The surface this binder covers is mostly helical: a stretch of threonine, leucine, tyrosine and charged side chains, with a short piece of strand beside it. It belongs to a DUF4286 domain-containing protein from Bacteroidota, and the binder is an antibody Fv. Every structure and binding effect described here is predicted by computation, not measured in a laboratory.

Target sequence: MIIYNVTIKVDWSIAEDWEKWMKEEYIPELLETGCFDKHQLVRLLQVDETEGPTYATQYYAPTLTKYDHYLQYYAPALRKKVTEKWGQKYVDFRTLMQVVE

Starting design: VH: DVQLQESGPSLVKPSQTLSLTCSVTGDSIDVGGWSWIRKFPGNRLEYMGYVNEFGYTLYNPSLKSRISITRDTSKNQYYLDLNSVTTEDTATYYCANAVLEYWGQGTLVTVSA VL: DIVLTQSPATLSVTPGNSVSLSCRASQSISNDLHWYQQKSHESPRLLIKYASQRMSGIPSRFRGRGRGTRFRLSINSVETEDFGMYFCQQSYDDLLTFGGGTKLEIK

Folding the sequences together gives this model.
């Protein structure tokens, strides 16, 4: 089991709209690729929120191969949607994790 | 369009290390994963392993102690090292992307004394 | 390892006739099965991904079907350019494996 984790700090100016858009549009579209079985959207606590809140979106793939398929066939278009909608009002960081238990 | 090209020696002596380079054009190896596959005489294909954009490697267990896949993102190249070769490693070696959609043309490596 | 068994090993056909190639998996692999063509002195060419999704530029005479453990590649009205080796490949787990191949040759 692989977790594709995207940690993202969003400006306060977009935070409410971004969270709604993630839940209603972006996450459903990403899950419709069939590469991930489930997701979790969380907010990080006890971090510097001067410029905005920080979230993590975790997508669960059964294998590295499903993640590689996502990267090849779906990620470019989905990542472009984020950039086109929100511009420079966010910063993100990606990590790939393996479930060990 | 993405193109991959294998390069390296065509003849390697037993017990030596087989070293191949894959040069990638039309895409950056900073994104996605990059694989090595070989085809033995008799048309048997074997997935050898890959390296992904985080530097994580996955190797075929049958090769685990002998194989190393590395990359140099500044040259847009990735590499295969196979240690302690025998005549049973004689094969055509291919590089490919992680989903095995784009392949190099292949390079025949013969292991012979 | 997930073992893929292809049959027949060799299939002789007169151009214009239709053929069906078989791939059987040692366990259920959902639809994570892909078909390749390899002609002499060429690299493998991905024809069909995920059992039934034809790649761009692949003629409609190539059709894939199956799910679970049994998969088929059909070629309607074989053309002379279709002769060569055909391999199935699974991506259900991270250790990718290939079938032993079916040679399609002129009768």
């Amino acid at each position: 089991m692989i977790i594709y984790n995207v940690t993202i700090k969003v400006d306060w100016s977009i935070a409410e709209d971004w969270e709604k858009w993630m839940k209603e549009e972006y996450i459903p579209e990403l899950l419709e690729t069939g590469c991930f079985d489930k997701h979790q959207l969380v907010r990080l606590l006890q971090v510097d929120e001067t410029e905005g809140p920080t979230y993590a979106t975790q997508y669960y793939a059964p294998t590295l191969t499903k993640y590689d398929h996502y990267l090849q066939y779906y990620a470019p278009a989905l990542r472009k949607k984020v950039t086109e909608k929100w511009g420079q009002k966010y910063v993100d960081f990606r990590t790939l994790m393996q479930v060990v238990e | 369009d993405v193109q991959l090209q294998e390069s390296g020696p065509s003849l390697v002596k037993p017990s030596q290390t087989l070293s191949l380079t894959c040069s990638v054009t039309g895409d950056s190896i900073d994104v996605g994963g990059w694989s090595w596959i070989r085809k033995f005489p008799g048309n048997r294909l074997e997935y050898m392993g890959y390296v992904n954009e985080f530097g994580y490697t996955l190797y075929n267990p049958s090769l685990k102690s002998r194989i190393s896949i590395t990359r140099d993102t500044s040259k847009n190249q990735y590499y295969l090292d196979l240690n302690s070769v025998t005549t049973e490693d004689t094969a055509t070696y291919y590089c490919a992307n992680a989903v095995l959609e784009y392949w190099g043309q292949g390079t025949l490596v013969t292991v012979s004394a | 390892d997930i073992v893929l068994t292809q049959s027949p090993a060799t299939l002789s056909v007169t151009p214009g006739n239709s053929v069906s190639l078989s791939c059987r998996a040692s366990q259920s692999i959902s639809n994570d099965l892909h078909w390749y063509q390899q002609k002499s002195h060429e690299s493998p060419r991905l024809l069909i991904k995920y059992a039934s999704q034809r790649m761009s530029g692949i003629p409609s005479r190539f059709r894939g079907r199956g799910r679970g453990t049994r998969f088929r590649l059909s070629i309607n009205s074989v053309e002379t350019e279709d002769f060569g080796m055909y391999f199935c490949q699974q991506s259900y787990d991270d250790l990718l494996t290939f079938g032993g191949g079916t040679k399609l040759e002129i009768k």

Residues are numbered sequentially along each chain, not by an antibody scheme. Those labelled heavy-chain or light-chain are the binder's.

At the start, heavy-chain CDR-H3 lies against the target's D68, H69, Q72 and Y73, while CDR-H2 reaches target L64, Y67, D68 and L96. The light chain meets target L64, T65, H69 and Y73, and light-chain D32 forms a salt bridge with target K66. Each step makes one or more swaps in the working design, the best found so far.

## Step 1: Light-chain 94

With light-chain D94->E in place, the binder is predicted to fall far short of the working design. The aspartate, in CDR-L3, hydrogen-bonds to the backbone of target L64 and T65 and to the T65 side chain, and rests against L64. The glutamate version yields no reliable model of the complex. Backbone partners have little freedom to move, so an extra methylene probably puts the carboxylate out of register. D94 stays.

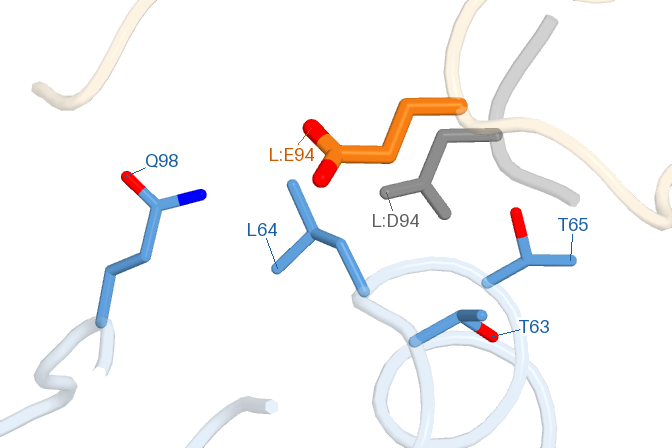
Light-chain D94->E near target T63, L64 and T65, with the old side chain gray, the new one orange and target residues blue. These views use one predicted model apiece and draw its polar contacts as dashes; only those that persist from model to model count as bonds in the text.

## Step 2: Heavy-chain 99

Heavy-chain V99->W, compared with the working design, is predicted to reduce affinity sharply. This CDR-H3 valine nestles among target D68, H69, Q72 and Y73. With tryptophan, the binder cannot be placed with confidence. A site that surrounds a small branched side chain likely has no room for an indole, and the valine is kept.

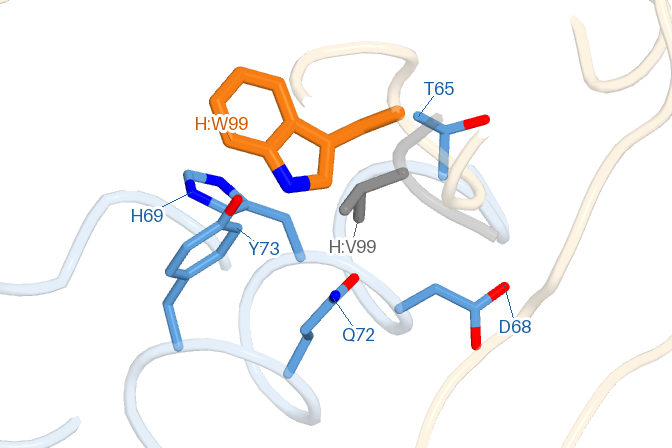
Heavy-chain V99->W among target D68, H69, Q72 and Y73.

## Step 3: Light-chain 91

Light-chain S91->K leaves a much weaker binder in the prediction. The serine, in CDR-L3, only grazes target T65, and the lysine variant has no dependable bound structure. Lysine may be too long for the space, or its charge may be unwelcome near target K66 and H69. Even a position with little contact can be restrictive, and the swap is dropped.

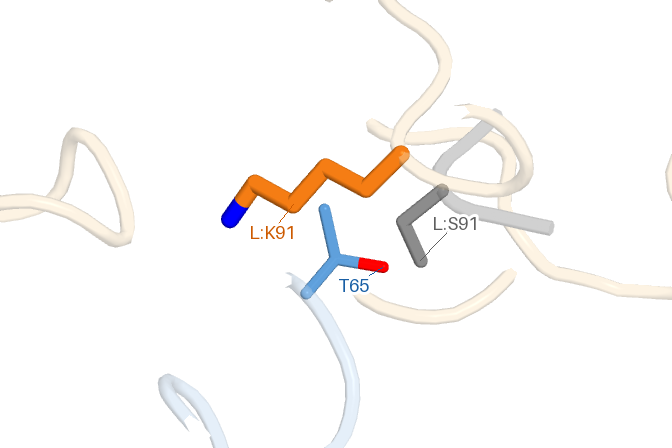
Light-chain S91->K beside target T65.

## Step 4: Light-chain 49

As a result of light-chain K49->F, computed affinity falls steeply. The framework lysine lies against target Y73, whereas phenylalanine finds no lasting contact. Elsewhere, light-chain S91 settles onto target T65 and light-chain D94 loses its hydrogen bond to that side chain. A flexible lysine can apparently lay its methylenes along the tyrosine where a rigid ring cannot. K49 is retained.

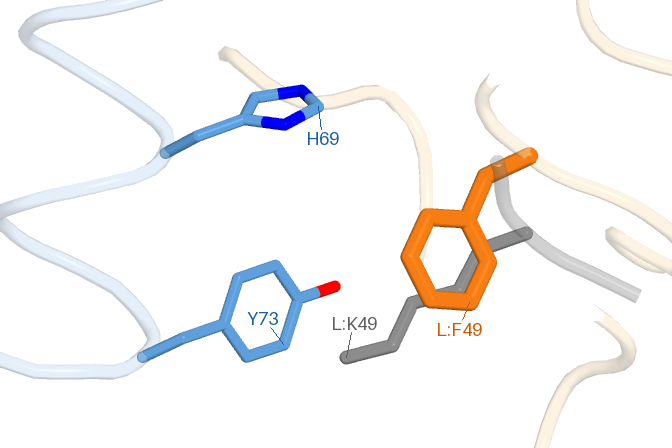
Light-chain K49->F near target H69 and Y73.

## Step 5: Heavy-chain 31

With heavy-chain V31->N, the modelled binder appears to outbind the working design. The valine in CDR-H1 has no consistent contact, and the asparagine merely brushes target L71, while heavy-chain F54 slips off target Y67. These contacts do not explain the gain, though a polar side chain may suit an exposed loop better. The swap is carried forward.

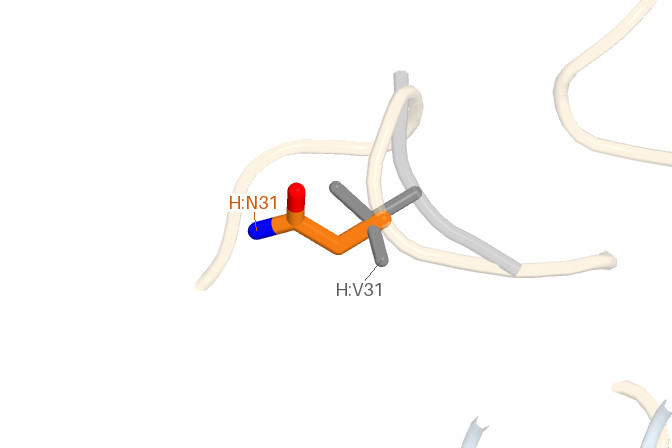
Heavy-chain V31->N, with no target residue near enough to be drawn.

## Step 6: Heavy-chain 101

Heavy-chain E101->L is predicted to enhance affinity over the working design. The CDR-H3 glutamate hydrogen-bonds to target Y73 and leans on it. Leucine gives up that bond but lies against both Q72 and Y73 of the target. Burying a carboxylate costs it its water, so nonpolar contact may be the better bargain here. L101 joins the working design.

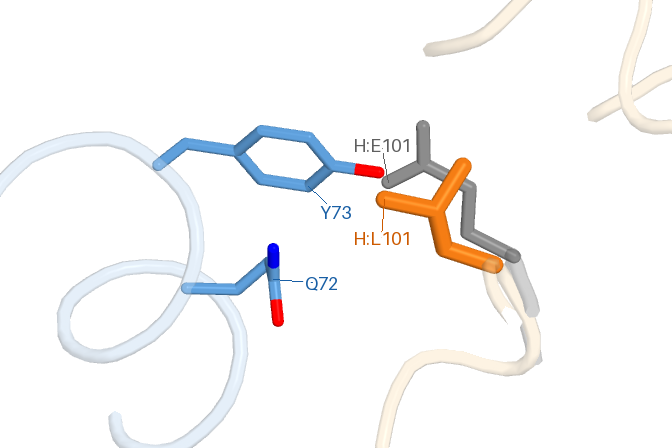
Heavy-chain E101->L against target Q72 and Y73.

## Step 7: Heavy-chain 101, light-chain 50 and 96

Heavy-chain L101->F/light-chain Y50->R/light-chain L96->W leaves the binder far weaker, as modelled. Beforehand, heavy-chain L101 covers target Q72 and Y73, light-chain Y50 in CDR-L2 hydrogen-bonds to and rests on target H69, and light-chain L96 in CDR-L3 skims target T65. No trustworthy complex emerges afterwards. Added bulk or the new positive charge could be responsible, but no single swap can be blamed. None is kept.

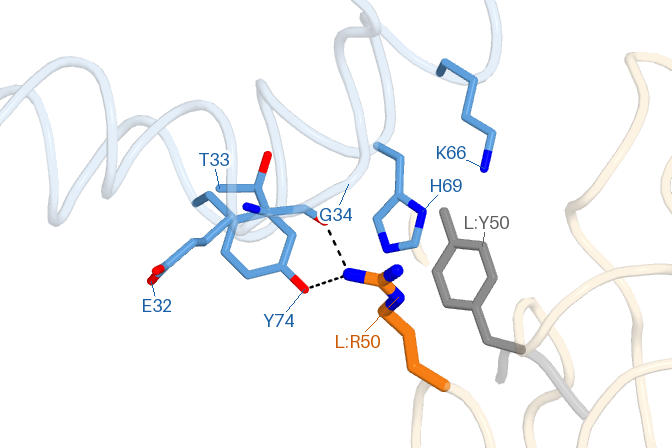
Light-chain Y50->R, with target K66, H69 and Y74 among the residues shown.

## Step 8: Heavy-chain 54 and 56, light-chain 94

As a result of heavy-chain F54->Y/heavy-chain Y56->H/light-chain D94->G, predicted affinity drops a long way. In CDR-H2, heavy-chain F54 sits against target L96 and heavy-chain Y56 against target L64; the variant's placement is too uncertain to read. Both rings become more polar beside leucines, and glycine removes the carboxylate that holds the target backbone. That loss would fit step 1, but the effects cannot be separated. The working design stands.

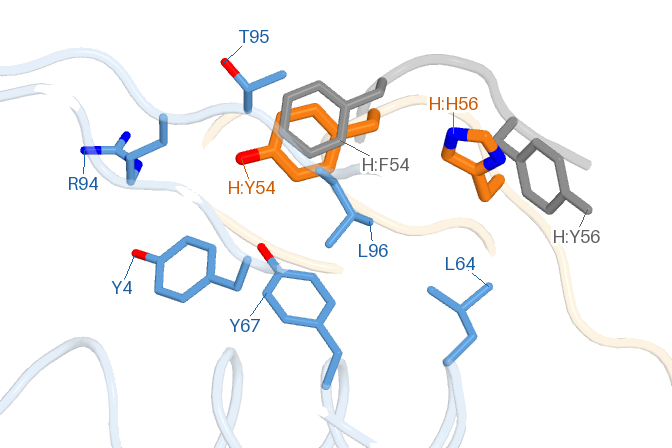
Heavy-chain F54->Y/Y56->H near target L64, Y67, R94 and L96.

## Step 9: Heavy-chain 53 and 101, light-chain 95

With heavy-chain E53->D/heavy-chain L101->A/light-chain L95->N in place, the binder is expected roughly to match the working design. Heavy-chain E53, in CDR-H2, hydrogen-bonds to and lies against target Y67, but comes close to the like charge of target D68. The shorter aspartate keeps Y67, avoids that approach and adds target L71, while heavy-chain F54 returns to Y67.

Heavy-chain A101, however, loses target Q72 and scarcely reaches Y73. Light-chain position 95 has no regular contact either way. A gain at heavy-chain 53 may be cancelling a loss at 101, and the set is not adopted.

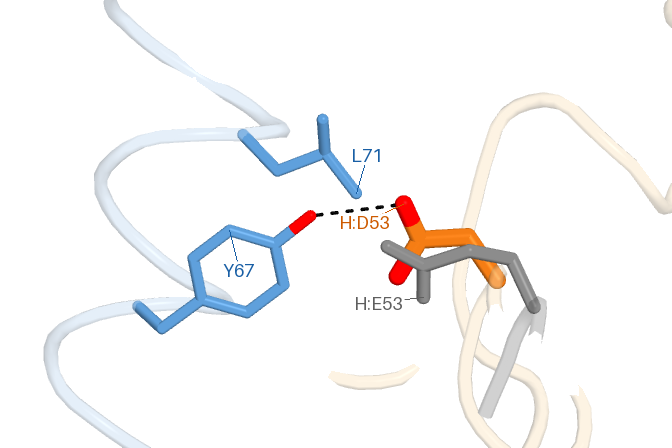
Heavy-chain E53->D beside target Y67 and L71.

## Step 10: Heavy-chain 98

Heavy-chain A98->R, set against the working design, is predicted to lower affinity greatly. The CDR-H3 alanine rests on target D68. Arginine keeps that contact, adds a salt bridge to it and hydrogen-bonds to target T65, but heavy-chain Y50 loses both its hydrogen bond and its packing with D68. The arginine seems to displace an existing partner, and burying its large charged group may cost more than the new bonds repay. Alanine stays.

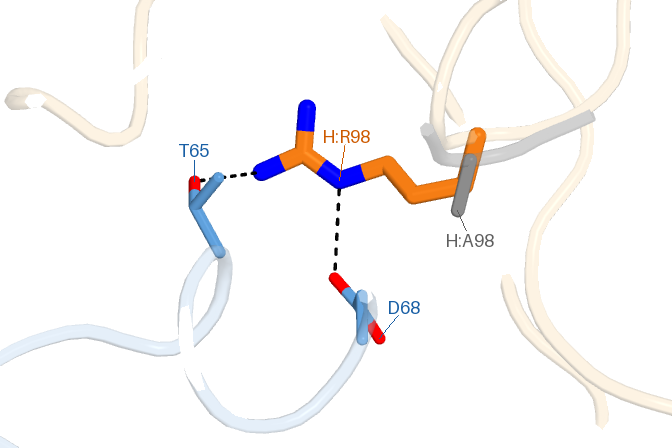
Heavy-chain A98->R next to target T65 and D68.

## Step 11: Heavy-chain 50 and 56, light-chain 50

Heavy-chain Y50->W/heavy-chain Y56->M/light-chain Y50->L gives a much poorer predicted binder. The tyrosines it removes engage target D68, L64 and H69 respectively, the first and last through hydrogen bonds. No credible bound arrangement is found without them. Losing those hydroxyls or reshaping the surface could account for this, though the individual contributions are unknown. The set is discarded.

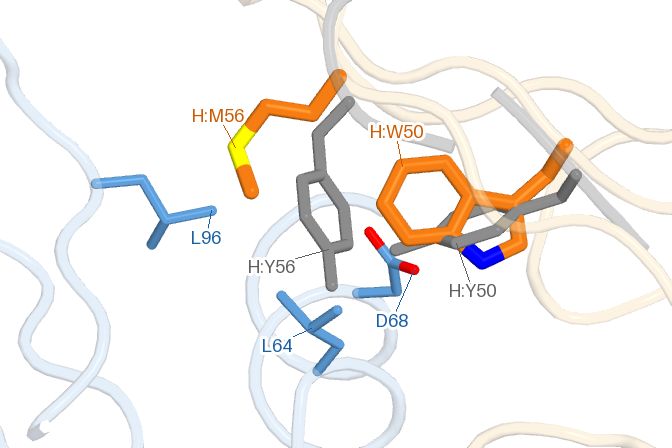
Heavy-chain Y50->W/Y56->M near target L64, D68 and L96.

## Step 12: Heavy-chain 102

As a result of heavy-chain Y102->E, modelled affinity decreases. The CDR-H3 tyrosine hardly reaches target Q72, and glutamate makes no stable contact. Its neighbour, heavy-chain L101, also comes away from target Y73, which suggests that the ring helps hold the loop in position. Y102 remains.

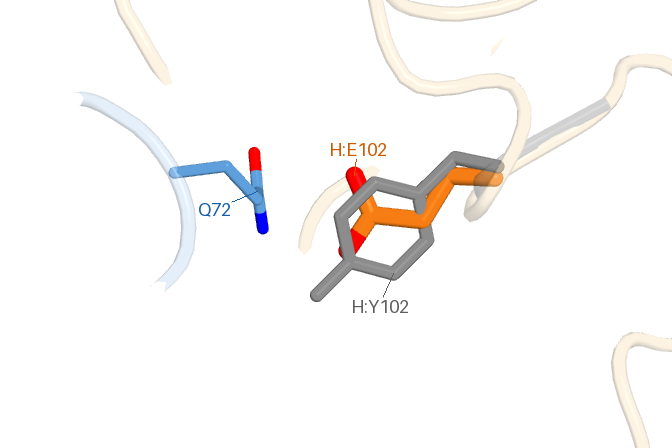
Heavy-chain Y102->E near target Q72.

## Step 13: Heavy-chain 50

With heavy-chain Y50->F, the binder is predicted to underperform the working design. The CDR-H2 tyrosine hydrogen-bonds to target D68 and lies against it; phenylalanine does neither and contacts target L64 instead. Only the hydroxyl differs, so its bond to the carboxylate is the likely source of the advantage, in keeping with step 10. The tyrosine is kept.

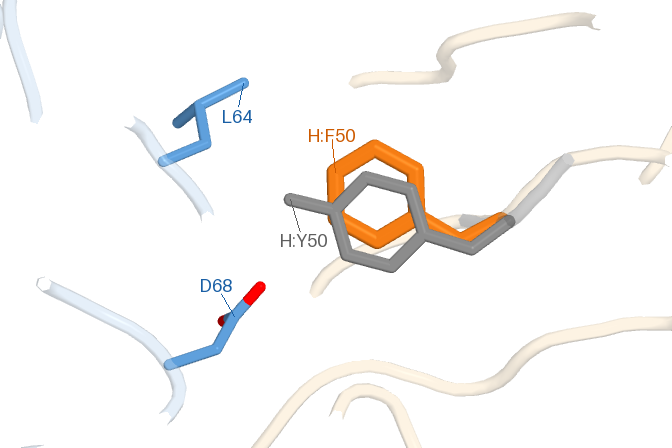
Heavy-chain Y50->F by target L64 and D68.

## Step 14: Heavy-chain 53, light-chain 50 and 91

Heavy-chain E53->D/light-chain Y50->N/light-chain S91->D, compared with the working design, is predicted to raise affinity. As in step 9, heavy-chain D53 keeps target Y67, gains L71 and stays clear of D68, and heavy-chain F54 regains Y67.

Target H69 meanwhile changes partners. Light-chain N50 only skims it, giving up the tyrosine's hydrogen bond and packing. Light-chain D91 now supplies a hydrogen bond to H69 and sits against target T65, both of which the serine merely grazed. A short acid plausibly suits the space where lysine fared badly, but the credit belongs to the swaps as a group. All are carried forward.

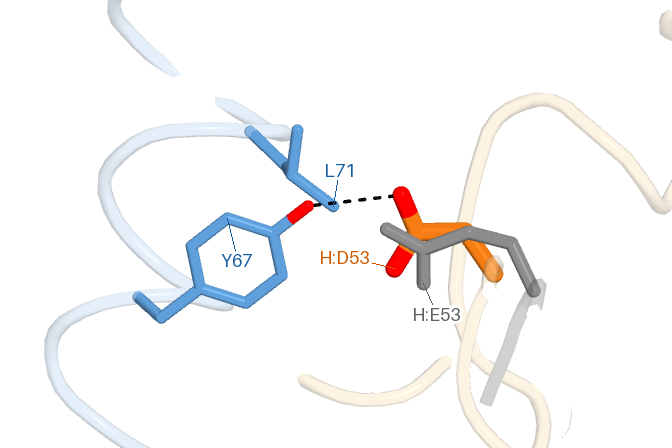
Heavy-chain E53->D alongside target Y67 and L71.

## Step 15: Heavy-chain 99

Heavy-chain V99->H leaves the binder much weaker by prediction. The valine still fits among target D68, H69, Q72 and Y73, and histidine, like tryptophan, gives no convincing complex. Both rings are larger than valine and carry polar nitrogen, so the site seems to prefer something compact and aliphatic. V99 stays.

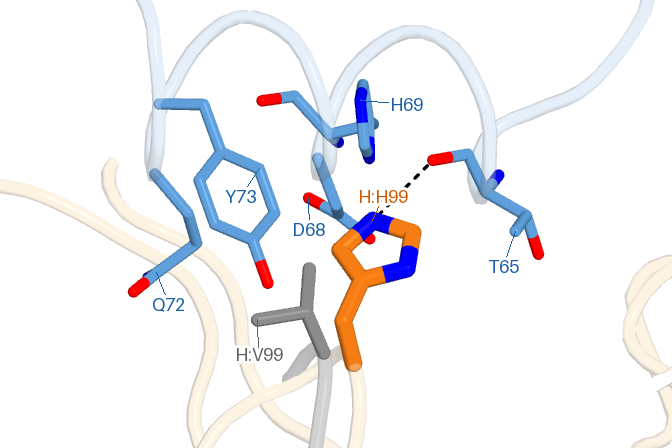
Heavy-chain V99->H among target T65, D68, H69, Q72 and Y73.

## The resulting design

The best design overall comes from step 14 and carries heavy-chain V31->N/E53->D/E101->L and light-chain Y50->N/S91->D. It is predicted to bind far better than the starting design, with a confidently modelled interface.

Final design: VH: DVQLQESGPSLVKPSQTLSLTCSVTGDSIDNGGWSWIRKFPGNRLEYMGYVNDFGYTLYNPSLKSRISITRDTSKNQYYLDLNSVTTEDTATYYCANAVLLYWGQGTLVTVSA VL: DIVLTQSPATLSVTPGNSVSLSCRASQSISNDLHWYQQKSHESPRLLIKNASQRMSGIPSRFRGRGRGTRFRLSINSVETEDFGMYFCQQDYDDLLTFGGGTKLEIK

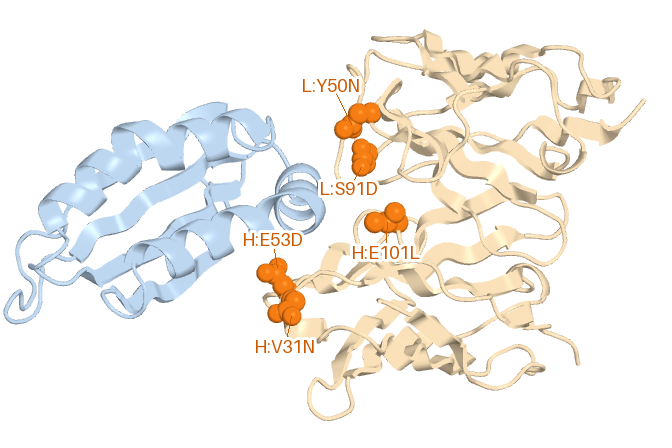
The whole final complex, with the target pale blue, the binder pale orange and side chains that differ from the start as orange spheres.

## What this target wants

Along the target's helical face, the predictions favor close-fitting aliphatic side chains: heavy-chain A98 on D68, heavy-chain V99 between D68 and Y73, and heavy-chain L101 over Q72 and Y73. Light-chain K49 flanks target Y73, and heavy-chain Y102 seems to support the loop. Heavy-chain F54 covers target Y67 and the R94 to L96 strand, and heavy-chain Y56 covers target L64, though neither is tested alone.

For polar contacts, they favor the hydroxyl of heavy-chain Y50 at target D68 and the short carboxylate of light-chain D94 at the backbone of target L64 and T65. Heavy-chain D53 at target Y67 and light-chain D91 at target H69 are favored as a set with light-chain N50, and heavy-chain N31 is favored for unclear reasons. The untested bonds from heavy-chain N97 to target Q72 and light-chain D32 to target K66 persist.

The predictions disfavor rings at heavy-chain 99 or light-chain 49, long basic side chains at heavy-chain 98 or light-chain 91, and glutamate at light-chain 94 or heavy-chain 102. On this surface, fit appears to matter more than adding bulk or a salt bridge.